# Side-chain requirements of a minibinder against an AAA-type ATPase domain protein

The target is an ATPase AAA-type core domain-containing protein from Geminigeraceae, and the sequence used here may represent a single domain of it.

Target sequence: MGWLTHVYEVEATMKGSREEVADAIREIIKSTKHYALMDNADSLFKRPGDKHDIKHAYLNSVVDPNALLVVGTCTSPLMKFVDDIAFTVISSGDGVTVKGLSVSRIGEGDMFKNKKNIETVLKLLSQKNEMYKASSKKVIRS

The starting design is a 75-residue minibinder: GLLERLESLMEKLEDLQMKKDDDDFVEVRFFMVPDPDAGDGESGYKMVAAYDREPDEEIKELIDEILEVVKEIQQ

The two are predicted to dock like this:
């Protein structure tokens, strides 16, 4: 049921190198209002587990030792709601596969906020360089 | 049916949310909470909404309608 969700996960393919795309995503999260980078993914994984734990969702979906990982948050304008976000980038053919994951810390229904969190980054990525426009995109969870 | 109506309302809300700039976005979260006023034969839970900022009239009316449909489904 699409309205009782607290997670959004997408997989997209695009041109570029693993390092270039991960750096672009990192720069977008660092420079975009309401987003913030986490300096160390370990802080995300050291947080006590809760009902909407991104660590649990991440381990079920995006575990690849060869992926570059970008982790951050998207926080509501009044700091009332926090979503955790993660992107992984792995070389795939002559381009990359990017997985994006966004998870609400609280609430049973996010009214498409986790979708907006990820799609905003993907939109900005394609605007930064046309080669980063997704050649395919598949919603894994919503 | 009620489920079809709920799905339609959710799609309309998605459309409104995707059009907004970050500064105009009204972030809404739904919760299922215990309903102390539930009678025999009723669900012991009700859905409530929490907002990051006060919703405009269009968003508020849509959310109220969604909550009413959910209440009808629970009956």
């Amino acid at each position: 049921m699409g309205w009782l969700t607290h997670v959004y996960e997408v997989e997209a393919t695009m041109k570029g190198s693993r390092e270039e795309v991960a750096d672009a995503i990192r720069e977008i999260i660092k420079s975009t209002k309401h987003y913030a980078l986490m300096d160390n993914a370990d802080s995300l994984f050291k947080r006590p587990g809760d009902k909407h734990d991104i660590k649990h969702a991440y381990l079920n979906s995006v575990v690849d030792p060869n992926a570059l990982l970008v982790v951050g948050t998207c926080t509501s304008p009044l700091m009332k709601f926090v979503d955790d976000i993660a992107f992984t980038v792995i070389s795939s053919g002559d381009g990359v596969t990017v997985k994006g994951l966004s998870v609400s810390r609280i609430g049973e229904g996010d009214m498409f906020k986790n979708k907006k969190n990820i799609e905003t980054v993907l939109k900005l990525l394609s605007q930064k360089n046309e080669m980063y426009k997704a050649s395919s995109k598949k919603v894994i969870r919503s | 049916g009620l489920l079809e109506r709920l799905e339609s309302l959710m799609e309309k809300l998605e459309d409104l949310q995707m059009k907004k700039d970050d500064d105009d976005f009204v972030e809404v979260r739904f919760f299922m909470v215990p309903d102390p006023d539930a009678g025999d034969g009723e669900s012991g839970y009700k859905m409530v909404a929490a907002y990051d900022r006060e919703p405009d009239e269009e968003i508020k009316e849509l959310i109220d309608e969604i909550l009413e449909v959910v209440k009808e489904i629970q009956q």

The site centres on a target loop running from Ile106 to Phe112. Around it lie the target's N-terminal Trp3 and Leu4, a strand bearing Phe81 and Asp83, and a helix carrying Lys113, Lys115 and Lys116. All structures and effects on binding described here are computed from a model of the interface, not measured. Each trial applies one or more swaps to the binder and is compared with the baseline, the best design up to that point.

## 1. Glu14Tyr/Glu27Gly

Glu14, in the binder's first helix, rests against target Phe112 and forms a salt bridge with Lys115. Binder loop residue Glu27 pairs with target Lys113 and touches Ser76 and Phe81. The predicted outcome is a large loss of binding, with no reliable bound arrangement. Removing both salt bridges is a plausible cause, although the swaps cannot be judged separately.

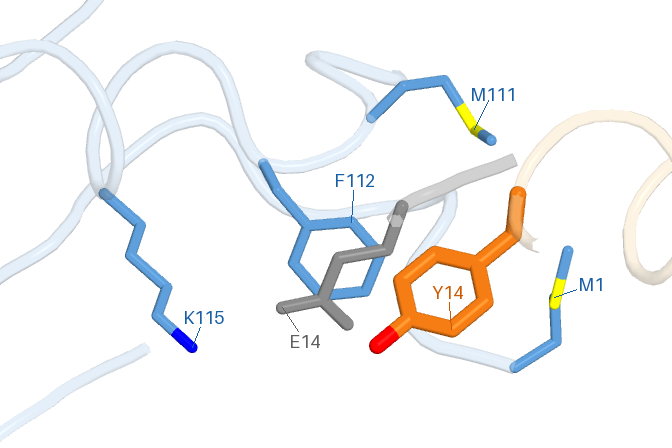
Glu14Tyr near target Met111, Phe112 and Lys115, with the old side chain in gray, the new one in orange and target residues in blue. Each close-up shows one of several predicted models, with close polar atoms joined by dashes; the text goes by what most predictions agree on, which may be fewer bonds.

## 2. Leu3Tyr/Tyr51Val

In the binder, helical Leu3 has no persistent target contact, while Tyr51, on the second strand, hydrogen-bonds through its backbone to target Lys80. The pair is predicted to be strongly affinity-reducing. The binder cannot be placed with confidence, which the original contacts do not readily explain.

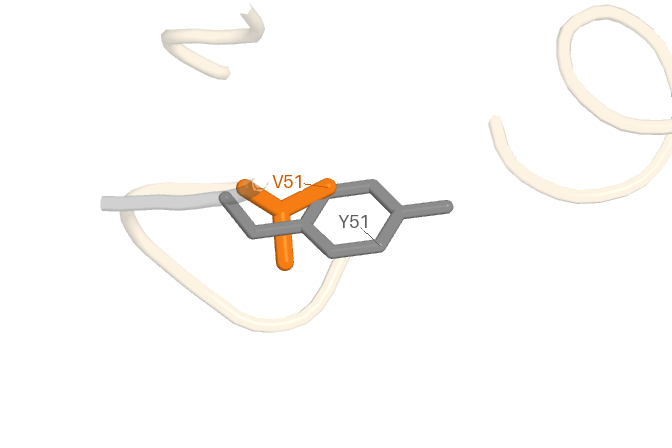
Tyr51Val, with no target residue near enough to be drawn.

## 3. Met32Leu

Met32, on the binder's first strand, makes a backbone hydrogen bond to target Glu108. Leucine renders this design much less potent at binding in the model, and no dependable complex emerges. Because leucine offers the same backbone groups, that bond alone does not account for the result.

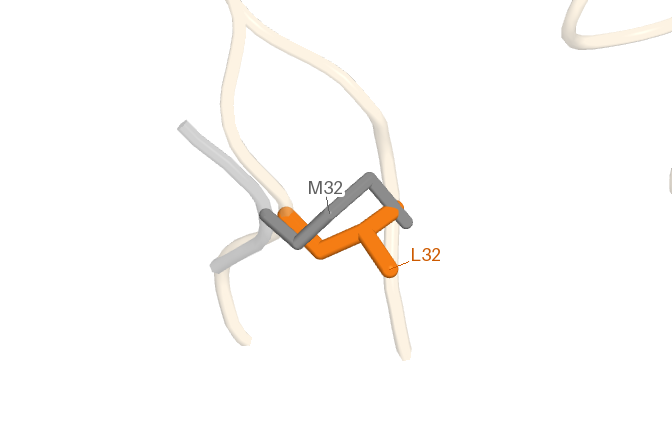
Met32Leu laid onto the baseline pose, with no target residue within drawing range.

## 4. Asp23Leu

Binder loop residue Asp23 forms a salt bridge with target Lys33. Relative to the baseline, predicted affinity is greatly lowered, and the binding mode becomes uncertain. Leucine cannot pair with lysine, so the loop probably loses an electrostatic anchor.

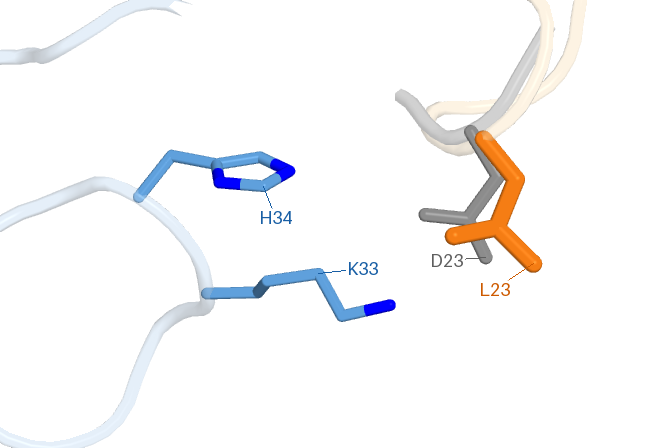
Asp23Leu superimposed on the baseline pose beside target Lys33 and His34.

## 5. Glu14Thr

This swap alters only binder Glu14, the partner of target Phe112 and Lys115. The computed outcome is a large loss of binding, without a well-defined complex. Threonine is short, neutral and less suited to helices, so both the salt bridge and the local structure may suffer.

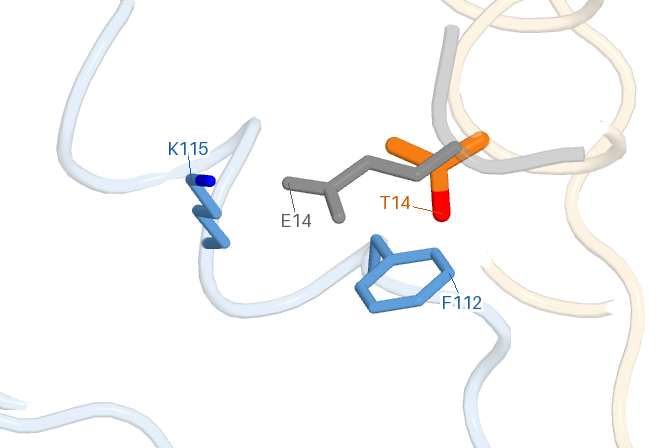
Glu14Thr laid onto the baseline pose near target Phe112 and Lys115.

## 6. Met10Gln/Phe25Tyr

Met10, in the binder's first helix, sits among target Trp3, Met111 and Phe112, and binder loop residue Phe25 lies against target Lys113 and Lys116. The combination is modelled as affinity-reducing.

Gln10 hydrogen-bonds to the backbone of target Trp3 but loses touch with Met111, whose backbone now bonds to binder Tyr25. These polar contacts may not repay the cost of stripping water from the new groups, though either swap could be responsible.

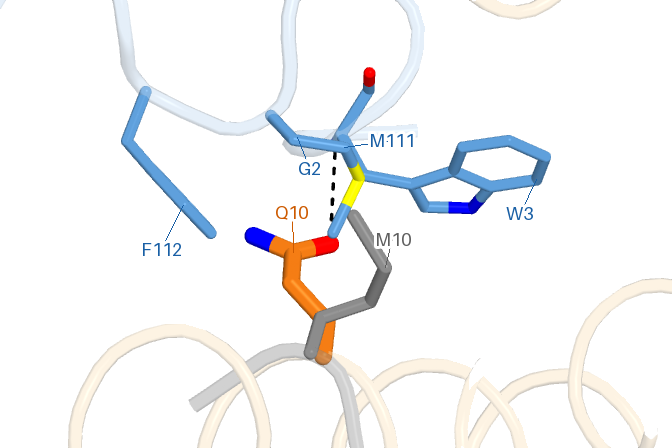
Met10Gln among target Gly2, Trp3, Met111 and Phe112.

## 7. Glu14Asn

Asparagine replaces binder Glu14 beside target Phe112 and Lys115. The swap is predicted to render the binder far less potent, and its placement is unresolved. Since asparagine and threonine fare alike, the position probably needs the charge, reach or helical preference of glutamate.

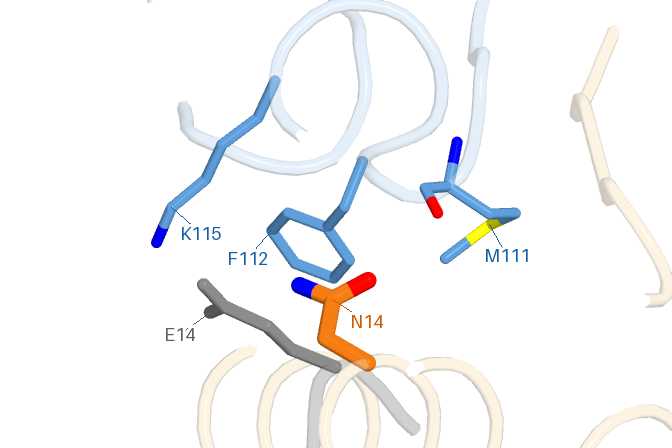
Glu14Asn overlaid on the baseline pose with target Met111, Phe112 and Lys115.

## 8. Leu3Glu

Leu3, near the start of the binder's first helix, makes no lasting contact with the target. With glutamate there, predicted affinity is raised, and the variant becomes the baseline.

Glu3 likewise has no stable partner. Elsewhere, binder Leu13 gains target Phe112, and binder Phe30 trades packing against target Gly109 for Trp3. The benefit is presumably indirect, as an acidic residue suits the exposed N-terminal turn of a helix.

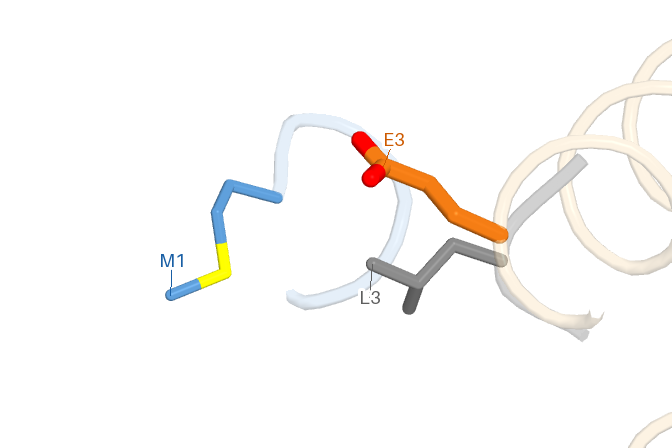
Leu3Glu shown with target Met1.

## 9. Glu14Tyr/Glu27Met

Binder Glu14 and Glu27 still pair with target Lys115 and Lys113 respectively, and Glu27 also touches target Ser76, Pro77 and Phe81. The expected outcome is a large loss of binding. No trustworthy complex is obtained, again consistent with the removal of acidic partners for the lysine-rich helix.

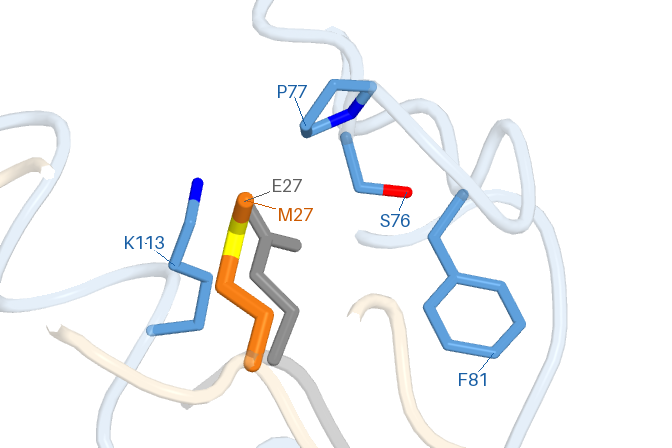
Glu27Met near target Ser76, Pro77, Phe81 and Lys113.

## 10. Glu7Ala/Asp56Glu

Neither Glu7, in the binder's first helix, nor Asp56, in a binder loop, consistently touches the target. The pair is predicted to be strongly affinity-enhancing, and both swaps are carried forward.

The new residues also lack steady contacts, but binder Asp22 gains a hydrogen bond to target Thr120, while binder Phe25 and Arg29 settle against target Phe112 and Lys113 respectively. Alanine may stabilise the helix, although neither swap can be credited individually.

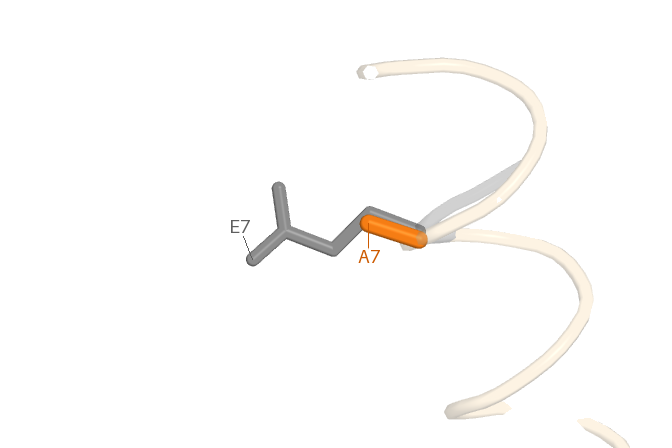
Glu7Ala, with no target residue close enough to appear.

## 11. Met10Tyr/Tyr51Met

Binder Met10 nestles against target Trp3, Met111 and Phe112, whereas binder Tyr51 now only grazes target Phe81. The swaps render the binder much less potent in the prediction.

Tyr10 keeps the same neighbours, but binder Asp52 loses its hydrogen bonds to target Ser76 and the Leu78 backbone. The bulkier ring may shift the binder, or Met51 may unsettle the adjoining loop.

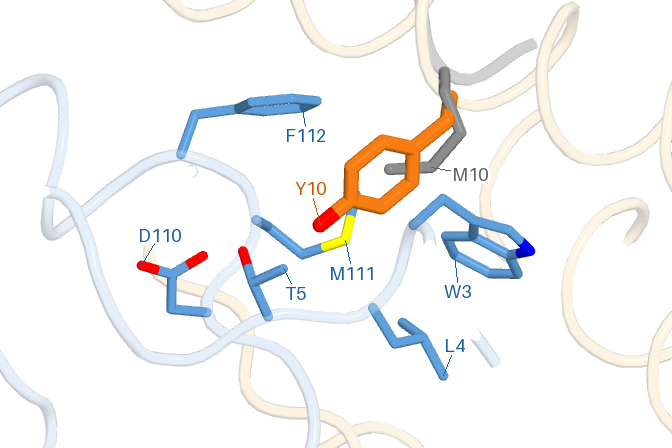
Met10Tyr with target residues including Trp3, Leu4, Met111 and Phe112.

## 12. Phe25Tyr

Binder Phe25, now touching target Phe112, Lys113 and Lys116, receives a hydroxyl group. Relative to the baseline, computed affinity is sharply lowered.

Tyr25 hydrogen-bonds to the backbone of target Met111 and Lys113 but leaves Phe112, and binder Asp22 loses its bond to target Thr120. Satisfying the hydroxyl seems to pull the loop out of a better packing arrangement.

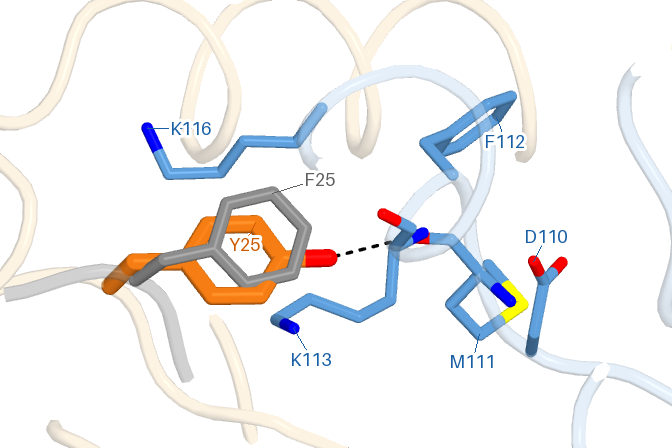
Phe25Tyr beside target Met111, Phe112, Lys113 and Lys116.

## 13. Glu27Asp/Met32Leu

Binder Glu27 touches target Ser76 and bridges to Lys113, but also lies near the like-charged target Asp83. Binder Met32 only brushes target Glu108. The predicted outcome is a gain in binding, and both swaps enter the baseline.

Asp27 rests against target Lys113, giving up the salt bridge but also the close approach to Asp83. Leu32 packs against target Glu108, and binder Phe31 gains target Phe81. Reduced repulsion may contribute, but the swaps are not separated here. Met32Leu alone was strongly disfavoured in trial 3, so its effect appears to depend on context.

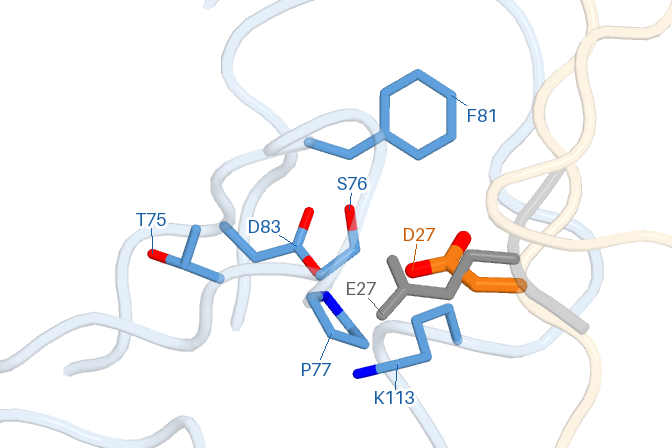
Glu27Asp near target Ser76, Phe81, Asp83 and Lys113.

## 14. Asp22Pro/Asp27Glu

In the binder loop, Asp22 hydrogen-bonds to target Thr120 and Asp27 contacts target Lys113. The pair is modelled as affinity-neutral, and the baseline is retained.

Pro22 still touches Thr120 without the hydrogen bond, while Glu27 recovers both the salt bridge and its proximity to target Asp83. The effects may be individually small or may cancel.

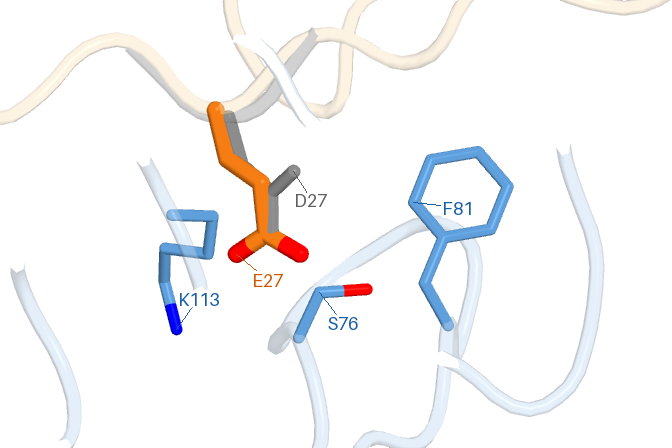
Asp27Glu with target Ser76, Phe81 and Lys113.

## 15. Asp27Lys/Ile73Met

Binder Asp27 adjoins target Lys113, and Ile73, in the binder's second helix, makes glancing contact with target Trp3. The swaps are expected to render the binder far less potent, and no convincing complex remains. Repulsion between Lys27 and the target's lysines is a reasonable explanation, although Met73 may contribute.

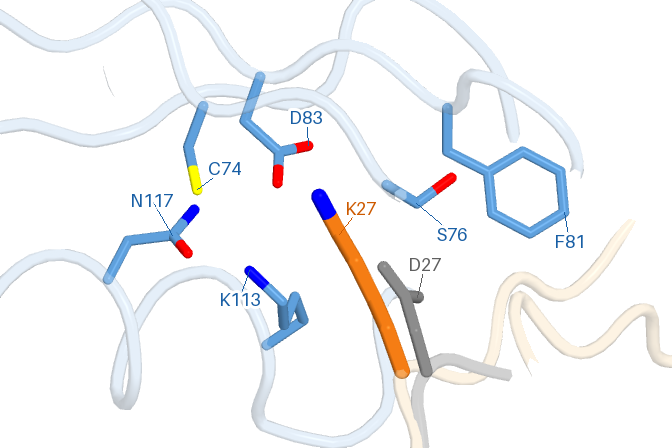
Asp27Lys laid onto the baseline pose near target Ser76, Phe81, Asp83 and Lys113.

## 16. Met18Glu/Tyr51Leu

Met18, in the binder's first helix, lies along target Lys115, Lys116 and Glu119, while binder Tyr51 skims target Met79 and Phe81. Predicted affinity is lowered relative to the baseline.

Leu51 keeps those marginal contacts, but Glu18 finds no regular partner, and binder Met10 and Phe25 both lose target Phe112. This patch may prefer nonpolar packing to an extra acid near target Glu119, though a role for Leu51 is not excluded.

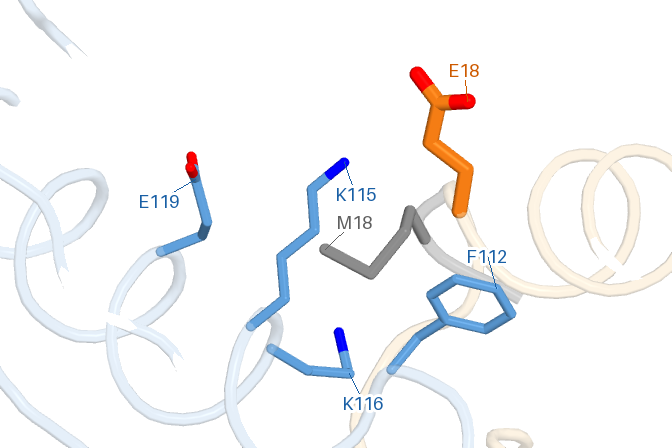
Met18Glu beside target Phe112, Lys115, Lys116 and Glu119.

## 17. Arg29Phe

Arg29, on the binder's first strand, forms a salt bridge with target Asp83, hydrogen-bonds to Ser104 and lies against Phe81, Asp110 and Lys113. The computed outcome is a large loss of binding, with no credible placement of the binder. Phenylalanine can supply neither polar interaction, which probably explains the loss.

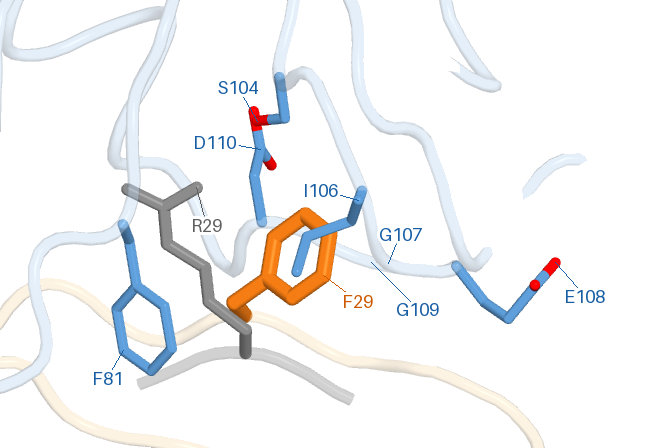
Arg29Phe overlaid on the baseline pose with target Phe81, Ser104 and Ile106 through Asp110.

## 18. Phe31Tyr

On the same binder strand, Phe31 contacts target Phe81, Ile106 and Gly107. The swap is predicted to be affinity-neutral and is not carried forward.

Tyr31 only lightly touches target Gly107 and Glu108, while binder Asp27 and Ala50 take up contact with target Phe81, perhaps compensating for the lost packing.

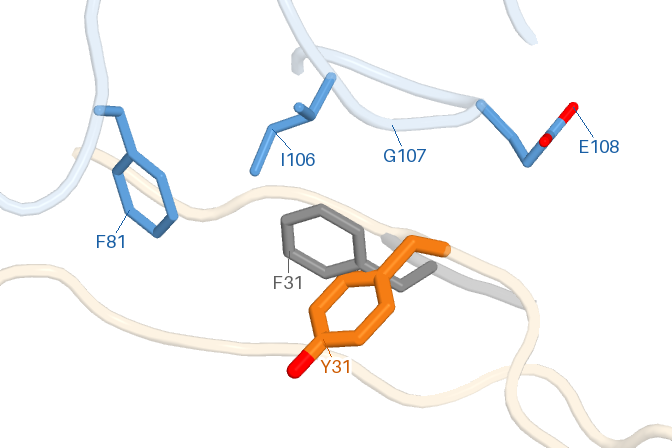
Phe31Tyr near target Phe81, Ile106, Gly107 and Glu108.

## The resulting design and the target's preferences

The best design is that of trial 13, carrying Leu3Glu/Glu7Ala/Glu27Asp/Met32Leu/Asp56Glu. Its interface is modelled with confidence, and its predicted binding is far better than that of the starting design.

Final sequence: GLEERLASLMEKLEDLQMKKDDDDFVDVRFFLVPDPDAGDGESGYKMVAAYDREPEEEIKELIDEILEVVKEIQQ

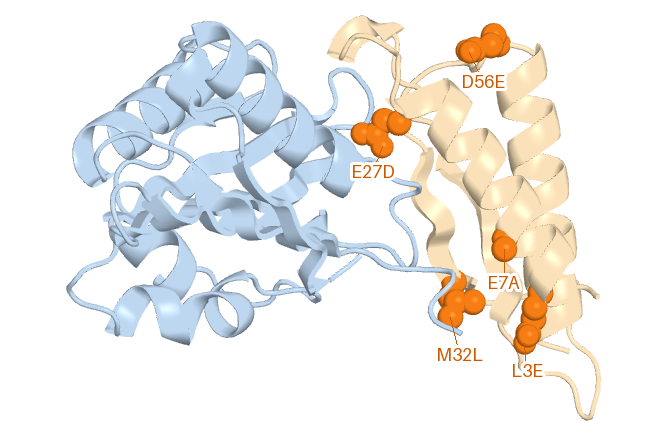
The whole final complex, with the target in pale blue, the binder in pale orange and side chains that differ from the start as orange spheres.

The predictions favour a binder strand paired with the target loop, through backbone hydrogen bonds from Phe30 to target Glu108 and Gly109. Around it they favour charged binder residues with specific partners: Arg29 for target Asp83, Glu14 for target Lys115 and Asp23 for target Lys33. Binder position 25 prefers phenylalanine to tyrosine, whereas position 31 accepts either. Paired swaps suggest, less firmly, keeping methionine at binder positions 10 and 18, an acid at 27 and the hydrogen bonds of Asp52.

The changes to avoid are neutralising those charged anchors, adding polar groups to the packing around target Met111 and Phe112, and probably placing a lysine at binder position 27. With that core preserved, the predictions favour exploring peripheral binder positions such as 3, 7 and 56, where swaps can accompany better modelled binding without making steady contacts of their own.